# Editing a nanobody against a bacterial ribonuclease HI family protein

Target, a ribonuclease HI family protein: MTQALKIFCDGGARGNPGPAAIGFVIYNQQGELIHRQGIAIGKATNNVAEYQGVIHSLKWLKQNYLNKYKPTMINFNLDSKLVVNQLSGLFKIKKPHLQKLVLLIKQLERELVVPVTYCYIPREKNYLADQLLNQALDQLMS

Starting nanobody, numbered sequentially along the chain: QVQLVETGGGLVQPGGSLRLSCTASGFTISTTDMTWYRQAPGKQRELVAVILVDGFRFNYTDSVRGRFTISRDNTKNMVYLQMNSLKPEDTAVYYCNVYPLDSWGQGTQVTVSS

Structure prediction before any mutation:
Amino acid sequence: MTQALKIFCDGGARGNPGPAAIGFVIYNQQGELIHRQGIAIGKATNNVAEYQGVIHSLKWLKQNYLNKYKPTMINFNLDSKLVVNQLSGLFKIKKPHLQKLVLLIKQLERELVVPVTYCYIPREKNYLADQLLNQALDQLMS
Amino acid sequence: QVQLVETGGGLVQPGGSLRLSCTASGFTISTTDMTWYRQAPGKQRELVAVILVDGFRFNYTDSVRGRFTISRDNTKNMVYLQMNSLKPEDTAVYYCNVYPLDSWGQGTQVTVSS
């Protein structure tokens, strides 16, 4: 078993819905950088983009990290209390399209066979994920 | 024994300059994103500046943009904050840290007063 991972991720759109992107950055427990990436995801709402940030982070780990290492846990840091509470199982989700995204996330969690937790952080502490998504959106305009 | 020690604070008049230093020991900063934060009396600790692993991607909070410059020297395991055109609103204890971590050293006091 290797160390716990800290993931900061965010998603956003320019327009609601509009051109959207996600950003995520992964550190080990000592703060060493493992990976960071911004990805344009097409047209989406802000809420959809936030869930897509988690989805892309989990898929990246499954494909690129977990074939070599087995972390003790994965801790997501998100700046949406609603998304944190929904992914932690504290709030029910009424909108069908968001329910589908949460179900996908829970399926990915089961496939990783590593504990996953979700923690709220203030927006100012998630600025790197926000910067990554905005850089991805800016590159679309070039 | 991971440690970050901040130095270079002091009392300075408005419009003056200070250069803060952060010395890291027990780890190398070469693989980390480094930050400066500050905490004024009665306020929450706030991010001031970030410098990424590659040393060329950095950002500043709006209130200090154009006046403060973050830099790093990986060979000396040090991070710096050059603070110019200081204002009374910059009075705070300044802390350096590795971006994702929440453990804090003693910081260095900066006081801008006539």

All structures here are modelled, and every stated effect on binding comes from a computed assessment of the interface rather than an experiment.

## Trial 1: Asn59→His, Val98→Ile, Leu101→Gln

Q: The binder's Asn59 (CDR2) rests against target Tyr127, while its Val98 and Leu101 (CDR3) meet target Gly31 and Gln30, respectively. What happens when all three change?

A: The variant scores far below the incumbent, here the starting design. It has no reliable pose, and no single edit can be blamed.

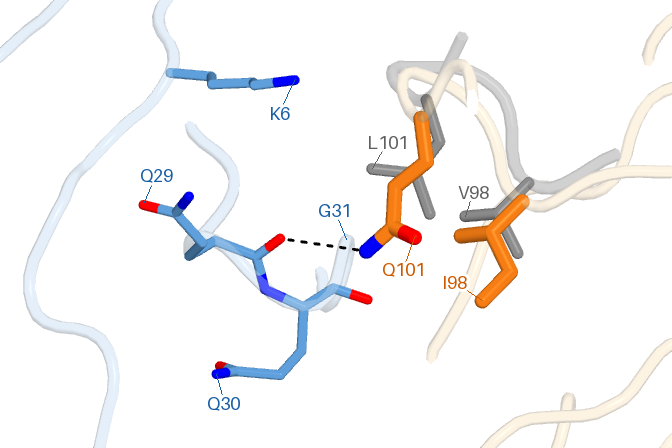
Leu101→Gln and Val98→Ile near target Lys6, Gln29, Gln30 and Gly31, with old side chains gray, new ones orange and target residues blue. In every panel, a dashed line is a polar contact in that particular model; the text goes by what most predictions agree on, which may be fewer bonds.

## Trial 2: Leu52→Ile, Asn59→Ser, Leu101→Gly

Q: The binder's Leu52 (CDR2) lies against target Arg36 and Leu128, its Asn59 against Tyr127 and its Leu101 against Gln30. How does this combination fare?

A: It also scores far below the incumbent, and its placement is uncertain. Reshaping or shrinking several contacting side chains together may remove too much support.

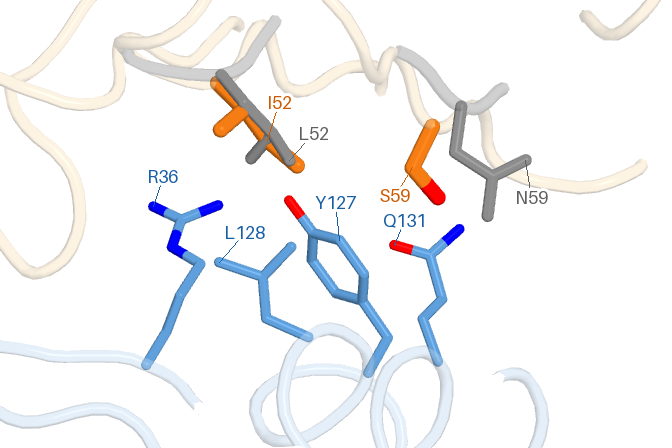
Leu52→Ile and Asn59→Ser beside target Arg36, Tyr127, Leu128 and Gln131.

## Trial 3: Leu101→Phe

Q: Binder Leu101 touches Gln30 in a target loop. What does an aromatic ring do here?

A: On the starting design, it scores far below the incumbent. Without a dependable pose, there are no contacts to explain why.

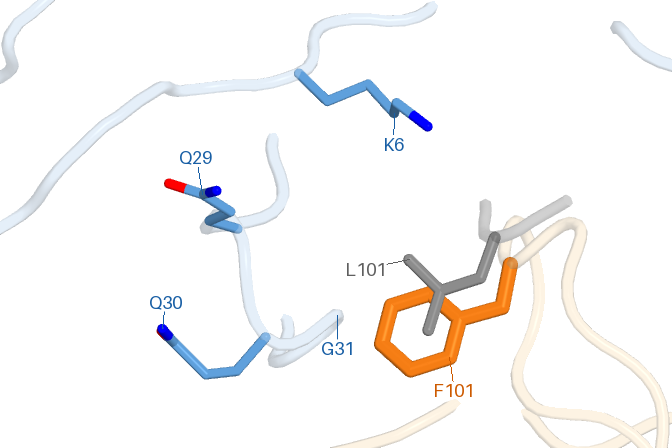
Leu101→Phe near target Lys6, Gln29, Gln30 and Gly31.

## Trial 4: Tyr99→Leu

Q: Binder Tyr99 (CDR3) packs against target Tyr27, Tyr127 and Leu128 and hydrogen-bonds to the backbone of Lys125. How does leucine compare?

A: Leucine scores far below tyrosine, and no convincing complex forms. It lacks both the broad ring and the hydroxyl, so it probably cannot span the target's strand and helix in the same way.

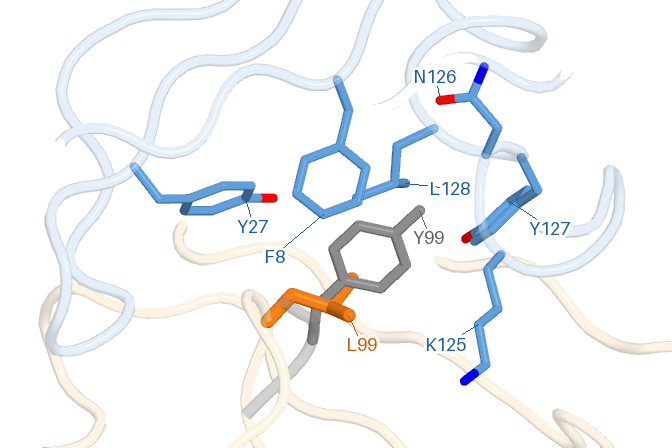
Tyr99→Leu, laid onto the earlier design's pose, among target Phe8, Tyr27, Lys125, Tyr127 and Leu128.

## Trial 5: Thr32→Arg

Q: Binder Thr32 (CDR1) only grazes target Gly31 and Glu32. What comes of a long, positive side chain?

A: This design scores far above the incumbent and replaces it. Arg32 hydrogen-bonds to the backbone of target Gln30 and lies along Gly31 and Glu32. Its reach and hydrogen-bond donors likely engage a loop that threonine hardly used.

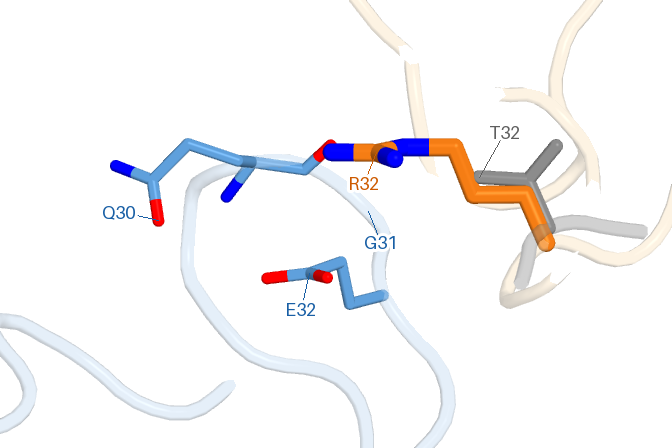
Thr32→Arg beside target Gln30, Gly31 and Glu32.

## Trial 6: Phe56→Met, Phe58→Ser, Leu101→Arg

Q: In CDR2, binder Phe56 brushes target Gln131 and Gln135, and binder Phe58 rests on Leu128. The binder's Leu101 now meets Gln30 and Gly31. Where do these edits leave the design?

A: They leave it scoring below the incumbent. None of the new side chains keeps a steady contact. Binder Thr31 loses its hydrogen bonds to target Glu32 and Leu33, and binder Tyr99 leaves Tyr127. New polar links, including a salt bridge from binder Asp54 to target Arg36, apparently fail to compensate.

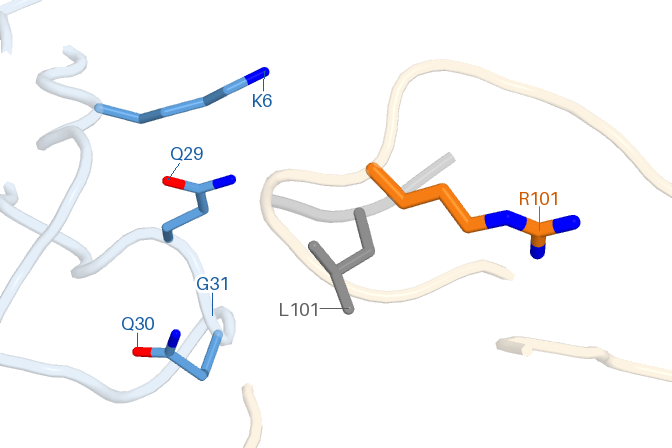
Leu101→Arg near target Lys6, Gln29, Gln30 and Gly31.

## Trial 7: Arg32→Asp, Thr35→Gly, Val53→Ile

Q: Binder Arg32 holds the target's Gln30–Glu32 loop, binder Thr35 (CDR1) skims Tyr127, and binder Val53 (CDR2) leans on Leu33. What is the combined effect?

A: The result scores far below the incumbent, with no settled pose. Aspartate puts a negative charge near target Glu32 and lacks arginine's donors, a plausible cause, though the other edits may contribute.

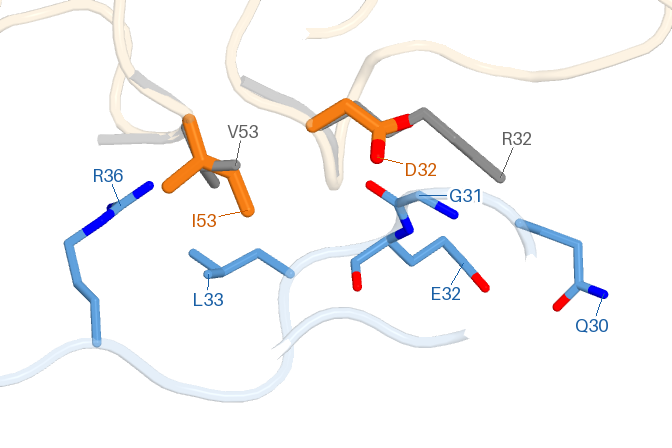
Arg32→Asp and Val53→Ile, laid onto the earlier design's pose, beside target Gln30, Gly31, Glu32, Leu33 and Arg36.

## Trial 8: Leu52→Val

Q: Binder Leu52 touches both Arg36 and Leu128 of the target. How does a shorter hydrophobic residue perform?

A: Valine scores below the incumbent. It retains Arg36 but loses Leu128, suggesting that this position needs enough length to reach the helix.

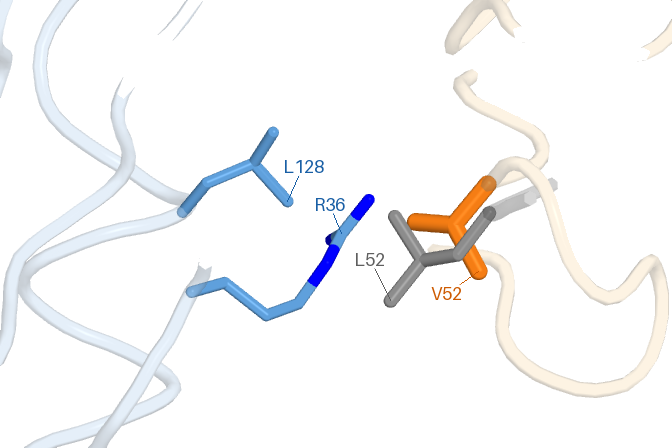
Leu52→Val with target Arg36 and Leu128.

## Trial 9: Val98→His

Q: Binder Val98 sits against target Gly31. What follows from introducing histidine?

A: The design scores far below the incumbent and cannot be placed with confidence. A larger, polar ring may fit poorly so close to the loop's backbone.

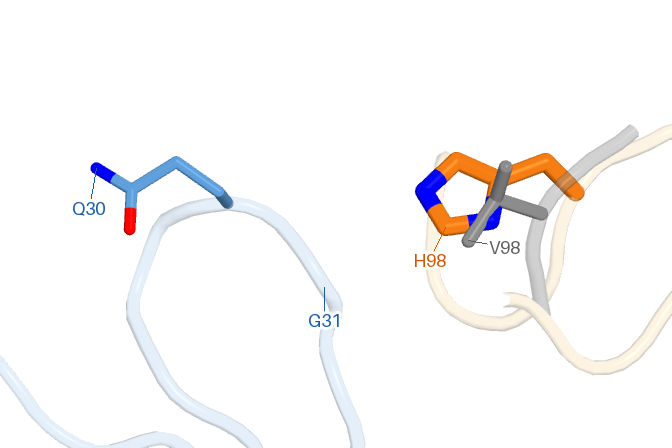
Val98→His near target Gln30 and Gly31.

## Trial 10: Leu101→Val

Q: Binder Leu101 contacts target Gln30 and Gly31. Does valine change anything?

A: It does: the variant scores below the incumbent. Val101 makes no lasting contact, and binder Arg32 loses its packing against Gly31. Valine is probably too short to reach this loop.

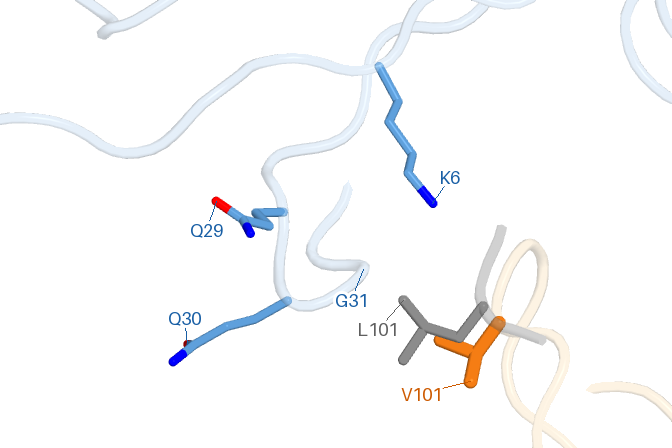
Leu101→Val near target Lys6, Gln29, Gln30 and Gly31.

## Trial 11: Thr31→Arg

Q: Binder Thr31 (CDR1) touches and hydrogen-bonds to target Glu32, and its backbone pairs with that of Leu33. How does arginine fare here?

A: Arginine scores above threonine, and this design becomes the incumbent. Arg31 keeps the backbone pairing and forms a salt bridge with target Glu32, as the neighboring binder Arg32 now does too. Complementary charge is the likely benefit.

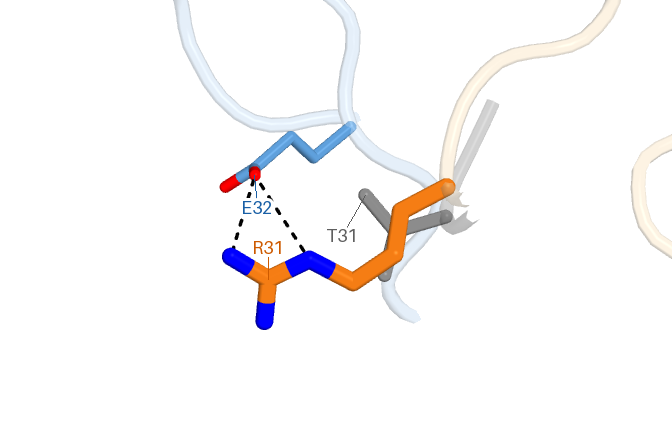
Thr31→Arg beside target Glu32.

## Trial 12: Pro100→Ser

Q: Binder Pro100 (CDR3) nestles among target Lys6, Phe8, Tyr27 and Gly31. What happens with a more flexible, polar residue?

A: It scores about level with the incumbent, which stays. Ser100 keeps Phe8 and Tyr27, and its backbone hydrogen-bonds to Lys6. Binder Asp33 gains contact with target Leu128 and binder Asn59 with Tyr127, but binder Phe58 comes off the helix. Gains and losses seem to cancel.

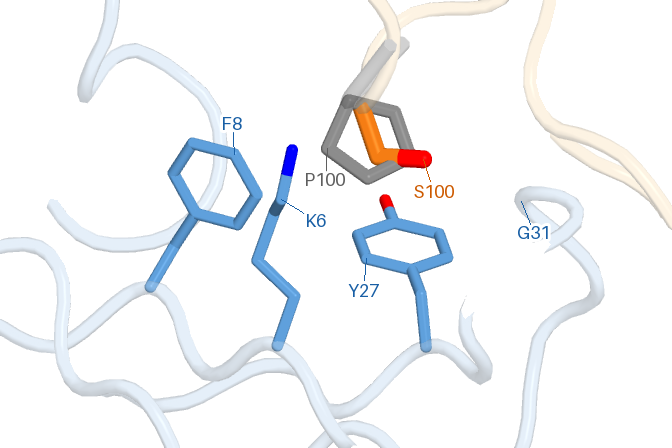
Pro100→Ser among target Lys6, Phe8, Tyr27 and Gly31.

## Trial 13: Thr35→Leu

Q: Binder Thr35 makes only glancing contact with target Tyr127. What does a larger hydrophobic side chain bring?

A: The variant scores far below the incumbent, and its pose is unreliable. Leucine may crowd the interface or disturb the nanobody's own packing. A light contact need not mean spare room.

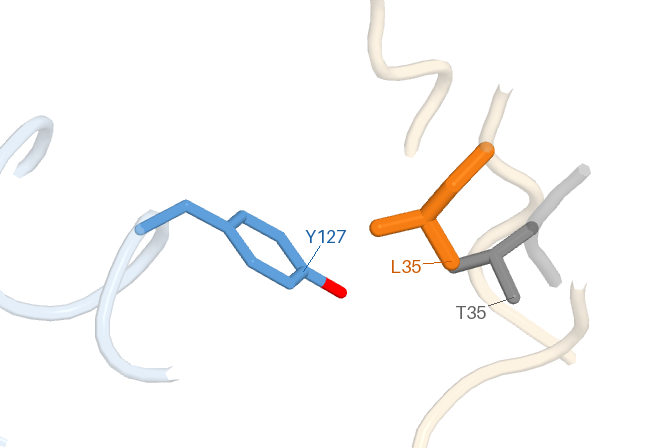
Thr35→Leu near target Tyr127.

## Trial 14: Arg32→Ile, Asp33→Glu, Tyr99→Phe

Q: Binder Arg32 bonds to target Gln30 and Glu32, and binder Asp33 (CDR1) to Tyr27 and Arg36. The binder's Tyr99 touches Phe8, Tyr27, Tyr127 and Leu128 and bonds to the Lys125 backbone. How do the replacements compare?

A: Together they score far below the incumbent, leaving no trustworthy pose. The edits remove a charge, lengthen an acid and delete a hydroxyl, and any of these could disrupt the polar contacts.

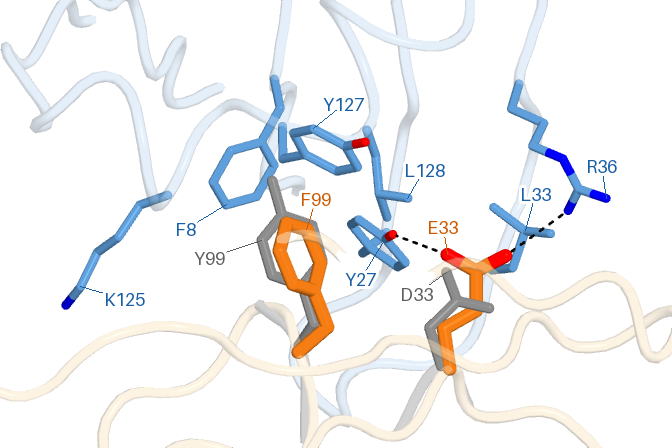
Tyr99→Phe and Asp33→Glu among target Phe8, Tyr27, Arg36, Lys125, Tyr127 and Leu128.

## Trial 15: Phe58→Ile, Val98→Pro, Leu101→Asn

Q: Binder Phe58 covers target Tyr127, Leu128 and Gln131. The binder's Val98 now just brushes Gly31, and its Leu101 meets Gln30 and Gly31. What results from these edits?

A: The design scores far below the incumbent. None of the new residues holds a stable contact. Binder Arg32 gains a hydrogen bond to the target's Gly31 backbone but loses its salt bridge, and binder Asp33 stops packing against Tyr27. The grip on both helix and loop seems to suffer, though the edits cannot be separated.

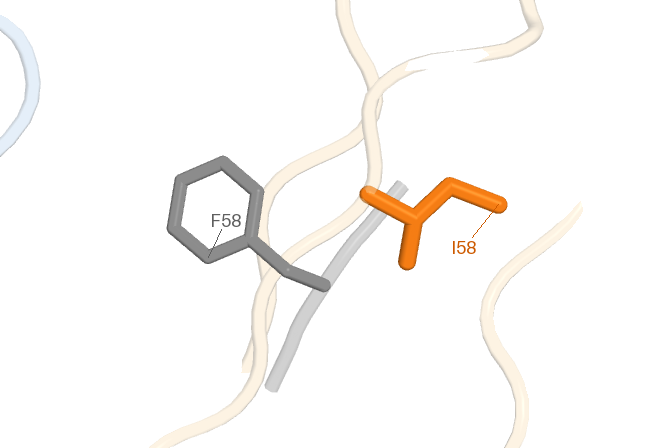
Phe58→Ile, with the old binder laid onto the new pose and no target residue close enough to draw.

## Trial 16: Phe58→Leu, Pro100→Ser, Leu101→Phe

Q: Binder Phe58 lies on target Tyr127, Leu128 and Gln131, binder Pro100 on Lys6, Phe8, Tyr27 and Gly31, and binder Leu101 on Gln30 and Gly31. How does this set perform?

A: It scores above the incumbent and takes its place. Leu58 keeps Tyr127, Phe101 keeps Gln30, and Ser100 packs against Phe8 and Tyr27 while its backbone bonds to Lys6. Binder Asp33 and Val50 gain target Leu128, and the backbone of binder Asn59 bonds to Tyr127.

No single edit earns the credit. Ser100 alone made little difference, and Phe101 alone scored far below the starting design, so the value of these residues appears to depend on their surroundings.

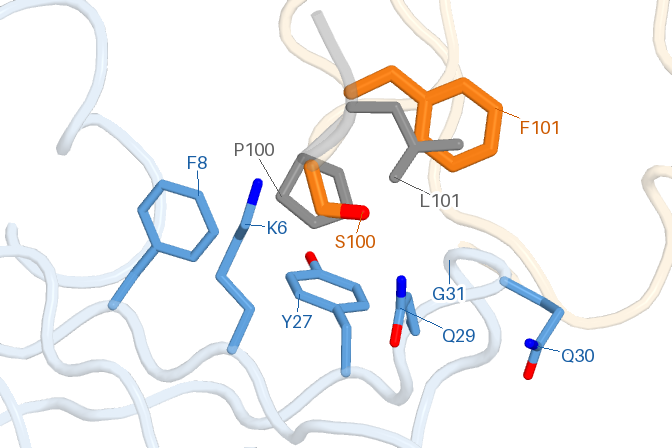
Pro100→Ser and Leu101→Phe near target Lys6, Phe8, Tyr27, Gln30 and Gly31.

## Trial 17: Leu52→Trp

Q: Binder Leu52 still spans target Arg36 and Leu128. What is the effect of a much larger side chain?

A: Tryptophan scores below the incumbent. It keeps both contacts and adds Gln131 and Leu132, and binder Asn59 now packs against Tyr127. However, Asn59 loses its backbone hydrogen bond, binder Leu58 leaves Tyr127, and binder Tyr60 leaves Glu124. Binder Arg57 also ends up near the like-charged target Arg36. The bulk probably shifts CDR2 at its neighbors' expense.

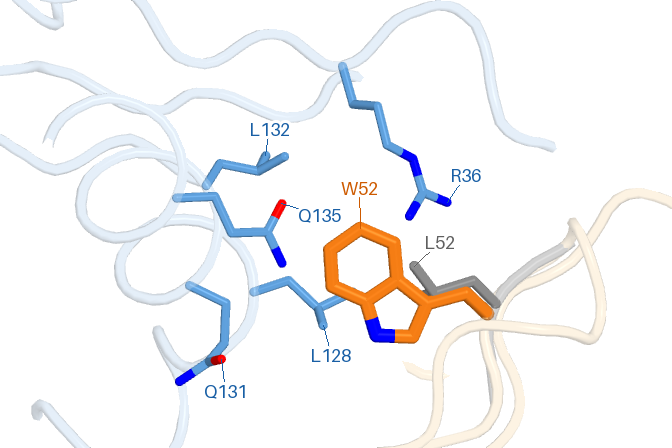
Leu52→Trp among target Arg36, Leu128, Gln131, Leu132 and Gln135.

## The final design

The best design comes from trial 16 and carries Thr31→Arg, Thr32→Arg, Phe58→Leu, Pro100→Ser and Leu101→Phe. It scores far above the start, with a confidently predicted interface.

Final sequence: QVQLVETGGGLVQPGGSLRLSCTASGFTISRRDMTWYRQAPGKQRELVAVILVDGFRLNYTDSVRGRFTISRDNTKNMVYLQMNSLKPEDTAVYYCNVYSFDSWGQGTQVTVSS

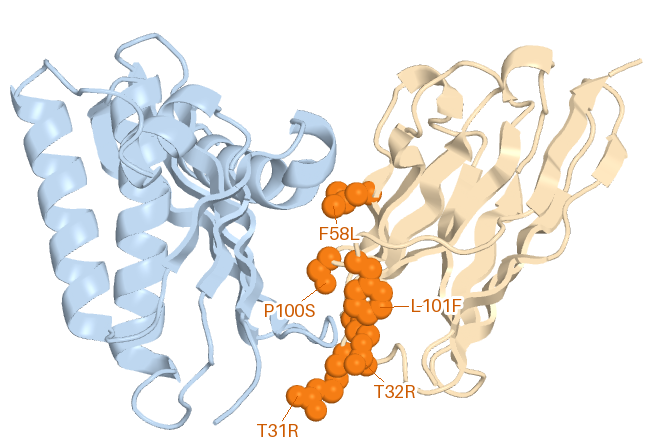
The whole final complex, with the target pale blue, the binder pale orange and side chains that differ from the start as orange spheres.

## What this target wants from a binder

At the target's Gln30–Leu33 loop, the predictions favor arginine at binder positions 31 and 32. Arg31 pairs with the acidic Glu32, while Arg32 reaches the Gln30 backbone.

Across the target's strands and helix, they favor keeping binder Tyr99, which touches Phe8, Tyr27 and Leu128 and hydrogen-bonds to the helix backbone. Binder Asp33 supplies bonds to Tyr27 and Arg36, although it was never edited alone. Binder position 52 prefers a medium hydrophobic residue, with leucine ahead of both valine and tryptophan. The binder's Leu47, Val50 and Leu58 provide a nonpolar surface for target Tyr127.

Binder position 100 accepts proline or serine against target Phe8 and Tyr27. Position 101 appears to need a sizeable hydrophobic residue that reaches Gln30, with phenylalanine favored only in the final combination.

The predictions argue against leucine at binder positions 35 and 99, histidine at 98 and valine at 101, and against bulk that gains contacts by displacing its neighbors.